Substitutions in a minibinder against FlgB

The target is the bacterial flagellar basal body rod protein FlgB: MQIVDLIGRALSIRAFYHKVVSGNIANAQTPGYREKEIDFRRELDRRTGTEAGLAPSGDAGYTVTENPGHDGLARLDGNTVNLEDQTVKLTENQLMYQALVQMASKRFAMMKYLIGEGKR

The starting binder is: SIKQMMLYEEGKQILKAGKLIKKFHPKNKELQAAVDRLQALLDKVDADPDSDDKALYKALEEAVKKVLKLMFELAGQKNN

This is the structural model for those sequences.
Amino acid sequence: MQIVDLIGRALSIRAFYHKVVSGNIANAQTPGYREKEIDFRRELDRRTGTEAGLAPSGDAGYTVTENPGHDGLARLDGNTVNLEDQTVKLTENQLMYQALVQMASKRFAMMKYLIGEGKR
Amino acid sequence: SIKQMMLYEEGKQILKAGKLIKKFHPKNKELQAAVDRLQALLDKVDADPDSDDKALYKALEEAVKKVLKLMFELAGQKNN
């Protein structure tokens, strides 16, 4: 797998994960709501093949796991969201996303330079 | 070469990101080793920037991929 392919897949997964974490935070007070997670390794591997007949909604049906026993604690209303934990996940995700965007932007800028250099 | 310059710039970006993700996973020795390896290879390029050492740049590409894959595998995981 080429570096550019890894960057592109990671950008897609991380943009989606931002929505997942944001959803967890928005539902931190929702009775019965369970924290949603994704398996980054599985999602990265899943995009290695072209799957005929799969609609984007089907592939957008990422594997979301619920972690009711992540730290062995469940609230009395059944909600498993820990805001401190979600804040850490959001921060880490944003840092990785920013790094990936900078890498993609630099690669795109270099490609534009090479095209302009070829035109004189 | 342009390919080598792009790889060098990508390496520096991934090193920066790898050092940051390491803060979220301080017990991960594989990540620490991968980040250290990438740093060492980038230092070698800095020491002789005019070198066309193909083996060095191949090792650099492999080190960048290793750190990048570890960053994906570990992101979002709670560190115990």

All structures and effects on binding described here come from computation, not from experiment.

1. Q: With binder Glu10 changed to Phe and Leu74 to Val, is the complex more or less stable?

A: Far less stable, by prediction. In the starting binder, Glu10 forms a salt bridge with target Arg107, while Leu74 only grazes target Glu92. Losing the bridge may matter, but the variant cannot be placed reliably and neither substitution is tested alone. The starting binder remains the parent, the design on which the next variant is built.

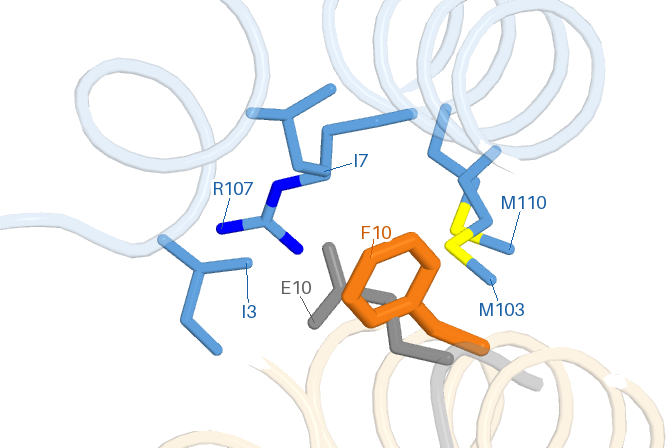
Binder Glu10 to Phe, with the old side chain gray, the new one orange, and target residues, including Met103 and Arg107, blue. Here and below, any dashes link polar atoms that lie close in one sampled model; some don't hold up in repeat predictions, and the text doesn't count them.

2. Q: Is binder Lys65 to Trp worth making?

A: Probably not; binding is predicted to fall sharply. Lys65, in the third helix, hydrogen-bonds to the backbone of target Met1 and rests against target Ile3. A bulky, rigid ring may not fit there, though the variant yields no dependable structure to show this.

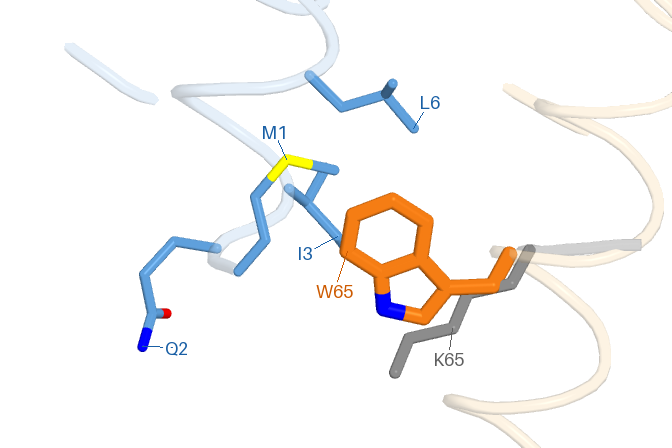
Binder Lys65 to Trp, with target Met1, Gln2, Ile3 and Leu6.

3. Q: What does binder Phe72 to Ile do to affinity?

A: It raises predicted affinity greatly. Both side chains reach from the third helix to target Ala10 and Leu44, so the contacts alone do not explain the gain. The smaller, branched isoleucine may fit this nonpolar patch more comfortably. This variant becomes the parent.

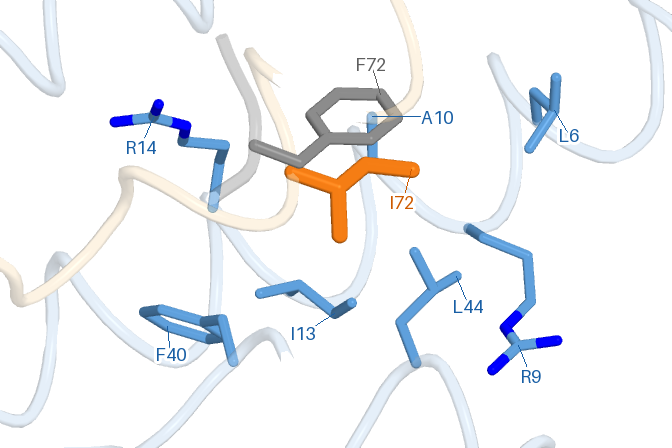
Binder Phe72 to Ile, with target residues including Ala10, Ile13 and Leu44.

4. Q: Do binder Gln13 to Val and Leu68 to Tyr cost any binding?

A: Yes, a large loss is predicted. In the parent, Gln13 lies against target Met103 and Lys106, and Leu68 against target Leu6 and Ile7. Tyrosine may crowd that aliphatic surface, but the variant's position on the target is uncertain and either substitution could be responsible.

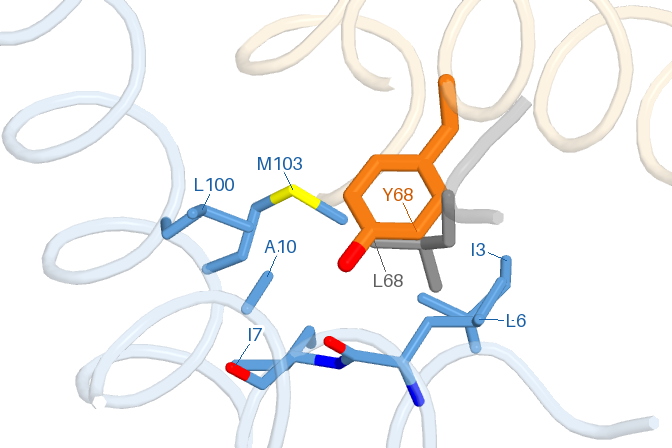
Binder Leu68 to Tyr, with target residues including Leu6, Ile7 and Met103.

5. Q: Binder Ile21 to Glu impairs recognition of the target: true or false?

A: False; recognition is predicted to improve. Glutamate keeps this first-helix position in contact with target Met96 and adds a salt bridge to target Arg14, the likely source of the gain. Elsewhere, binder Phe24 gains contact with target Met96 and binder Ile72 with target Ile13, while binder His25 loses its hydrogen bond to target Glu92. Glu21 is carried forward.

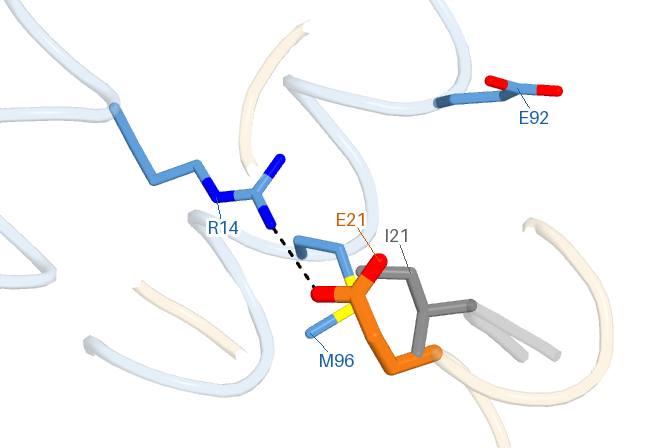
Binder Ile21 to Glu, with target Arg14, Glu92 and Met96.

6. Q: Do binder Ile14 to Met and Lys78 to His make the complex more or less stable?

A: It is modelled as about equally stable. Either side chain at binder position 14 touches target Met103, while loop position 78 trades a salt bridge with target Asp85 for contact with target Lys89. The substitutions may be neutral or may cancel, and neither is kept.

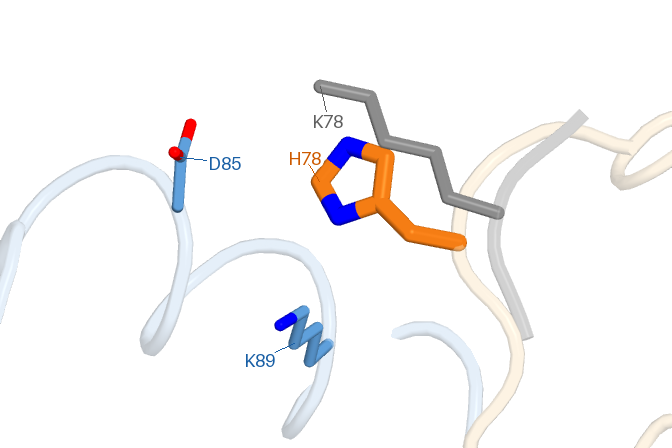
Binder Lys78 to His, with target Asp85 and Lys89.

7. Q: Are binder Glu10 to Arg and Lys78 to Phe worthwhile?

A: Probably not; a steep drop in binding is expected. The parent's Glu10 pairs with target Arg107 and its Lys78 with target Asp85. Neither replacement can make those salt bridges, and the new arginine might repel target Arg107, although no trustworthy bound structure emerges to confirm it.

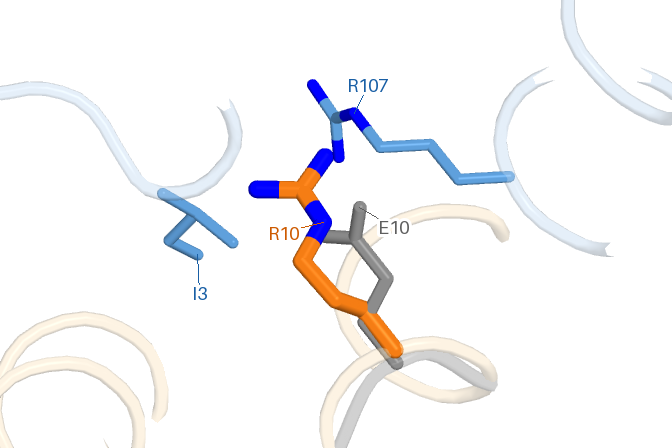
Binder Glu10 to Arg, laid onto the parent's pose, with target Ile3 and Arg107.

8. Q: How does binder Ile72 to Leu affect affinity?

A: It lowers computed affinity. Isoleucine touches target Arg9, Ala10, Ile13 and Leu44, whereas leucine retains only Ala10 and Leu44. Binder Glu21, Met71 and Ala75 also lose contact with target Met96, Leu100 and Arg14, respectively. Since the two side chains are isomers, shape seems to matter here, and Ile72 stays.

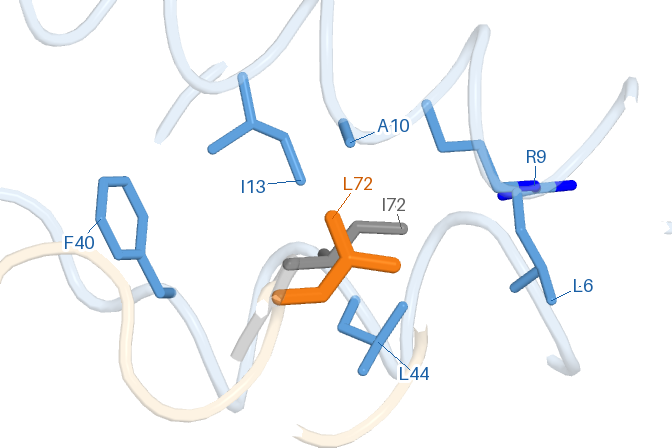
Binder Ile72 to Leu, with target residues including Arg9, Ala10, Ile13 and Leu44.

9. Q: Is there a cost to changing binder Glu10 to Asp and Gln13 to Thr?

A: No, a gain in binding is predicted. Binder Asp10 keeps the salt bridge to target Arg107 and now leans on target Met103. Binder Thr13 still touches Met103 but exchanges target Lys106 for Gln102. Shorter side chains may let the first helix settle better, though some neighboring contacts are lost and neither substitution can be credited alone. Both pass into the new parent.

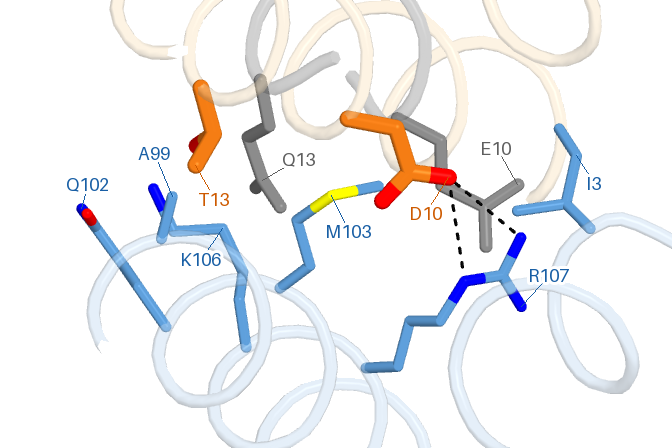
Binder Glu10 to Asp and Gln13 to Thr, with target residues including Gln102, Met103, Lys106 and Arg107.

10. Q: Binder Ala75 to Glu impairs recognition: true or false?

A: True; predicted recognition suffers badly. The loop alanine sits against target Arg14 and Phe40. Glutamate forms a salt bridge with Arg14 but comes close to the like-charged target Glu92, and binder Glu21 loses its own bridge to Arg14. Repulsion and competition probably outweigh the new pairing.

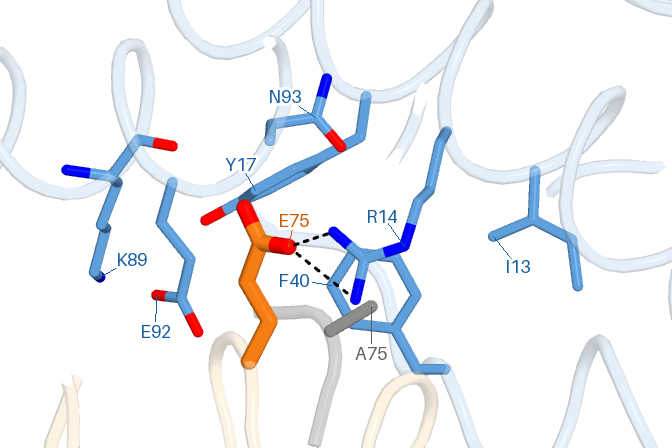
Binder Ala75 to Glu, with target residues including Arg14, Phe40 and Glu92.

11. Q: With binder Asp10 changed to Tyr and Met71 to Leu, is the complex more or less stable?

A: Much less stable, as modelled. Tyrosine spreads over target Ile3, Ile7, Met103 and Arg107 but gives up the salt bridge to Arg107. Binder Leu71 keeps the backbone hydrogen bond to target Arg14 yet loses methionine's contacts with target Met96 and Leu100. Either loss could account for the result.

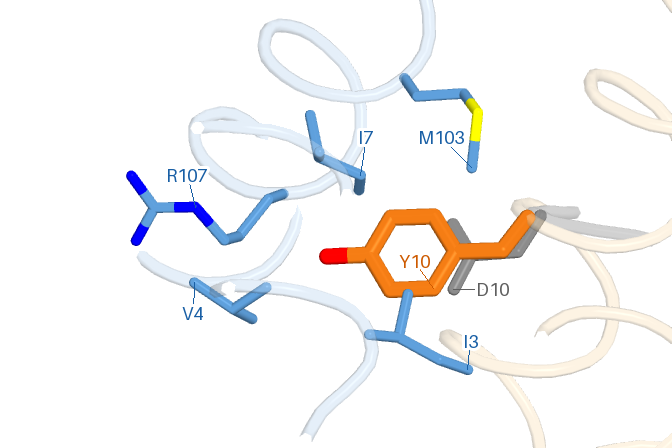
Binder Asp10 to Tyr, with target residues including Ile3, Ile7, Met103 and Arg107.

12. Q: Is binder Glu21 to Tyr worth adopting?

A: Probably not; far weaker binding is predicted. Tyrosine hydrogen-bonds to target Arg14 and Glu92 and removes a negative charge beside the latter. However, the salt bridge to Arg14 disappears, and binder Ile72 loses touch with target Arg9 and Ile13. The charge pair appears more valuable than the neutral hydrogen bonds.

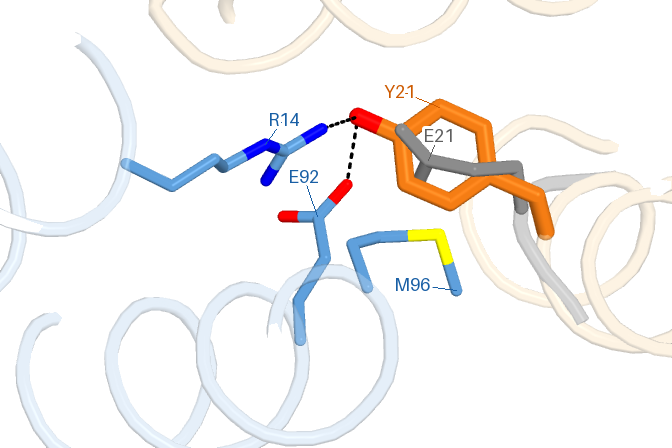
Binder Glu21 to Tyr, with target Arg14, Glu92 and Met96.

13. Q: What happens to affinity with binder Asn79 to Arg?

A: Predicted affinity falls. In the terminal loop, asparagine hydrogen-bonds to target Glu92 and nestles against target Val88 and Lys89. Arginine makes a salt bridge with Glu92 but leaves the other two, and binder Phe24 also loses target Val88. The lost packing may outweigh the bridge.

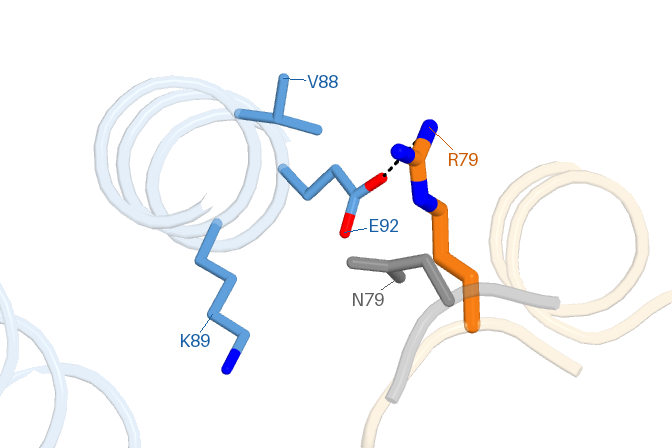
Binder Asn79 to Arg, with target Val88, Lys89 and Glu92.

14. Q: Does binder Asn79 to Glu cost anything?

A: Yes, a great deal of predicted binding. Asparagine's contacts with target Val88, Lys89 and Glu92 vanish, and glutamate finds no lasting partner, plausibly because Glu92 repels it.

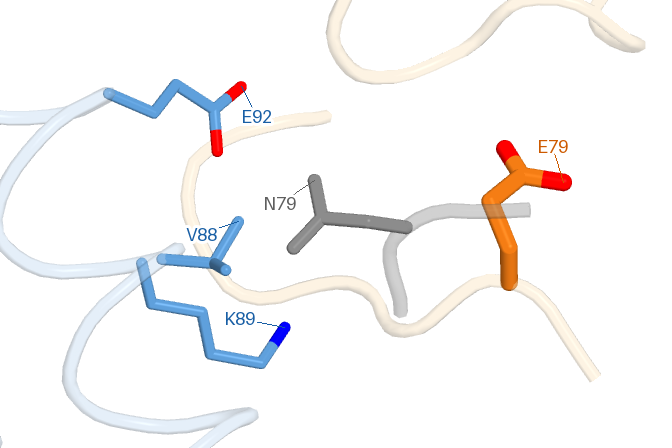
Binder Asn79 to Glu, with target Val88, Lys89 and Glu92.

15. Q: Binder Glu9 to Asp impairs recognition: true or false?

A: True; recognition is expected to weaken. Both acids form a salt bridge from the first helix to target Lys106, and aspartate also presses against it. Farther away, binder Glu73 gains a bridge to target Arg41, while binder Asn79 loses target Val88 and Lys89. The shorter acid may shift the binder, but the contacts give no clear cause.

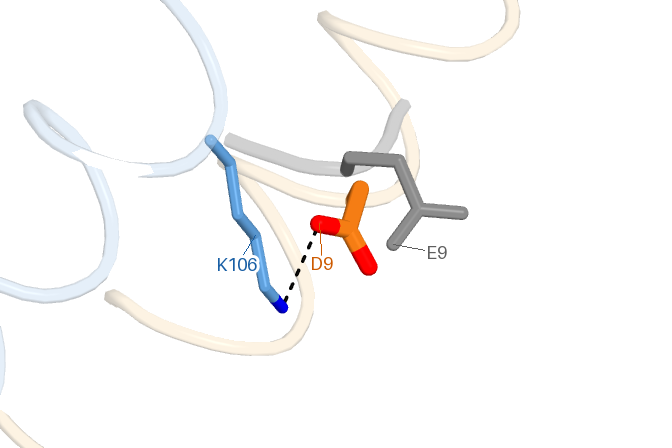
Binder Glu9 to Asp, with target Lys106.

16. Q: Does binder Ala75 to Val leave the complex more or less stable?

A: Its computed stability is about the same. Valine keeps target Arg14 and exchanges target Phe40 for Ile13 and Tyr17. Binder Ile72 meanwhile gains target Phe40 but loses Ile13 and Leu44. Packing seems merely redistributed, and the parent is retained.

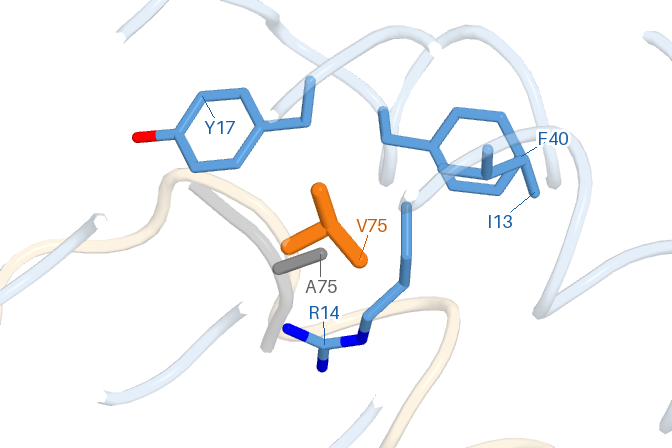
Binder Ala75 to Val, with target Ile13, Arg14, Tyr17 and Phe40.

The best design overall is variant 9, which carries Glu10 to Asp, Gln13 to Thr, Ile21 to Glu and Phe72 to Ile and is predicted to bind far better than the start: SIKQMMLYEDGKTILKAGKLEKKFHPKNKELQAAVDRLQALLDKVDADPDSDDKALYKALEEAVKKVLKLMIELAGQKNN

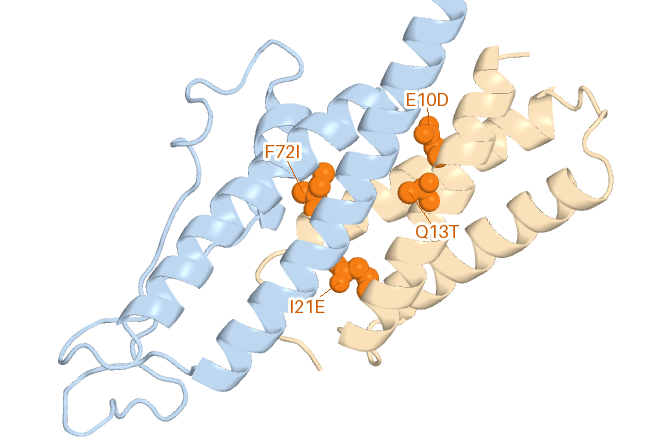
The final complex, with the target pale blue, the binder pale orange, and side chains that differ from the start as orange spheres.

The predictions favor a binder that combines well-placed acids with closely fitted nonpolar side chains. On the binder's first helix, Glu9, Asp10 and Glu21 pair with target Lys106, Arg107 and Arg14, respectively, while Thr13 and Ile14 cover target Met103. On its third helix, isoleucine suits position 72 better than leucine or phenylalanine, and Lys65, Leu68 and Met71 meet a hydrophobic surface that includes target Ile3, Leu6, Ile7, Met96 and Leu100. The binder's terminal loop does best with a small nonpolar residue at 75 and the neutral, polar asparagine at 79.

The predictions disfavor tryptophan at binder position 65, tyrosine at 21, a shorter acid at 9, glutamate at 75 and either charge at 79. Variants that remove the acid at 10 or put tyrosine at 68 also fare poorly, though always alongside a second substitution. An added salt bridge appears to help only when the surrounding contacts largely survive it.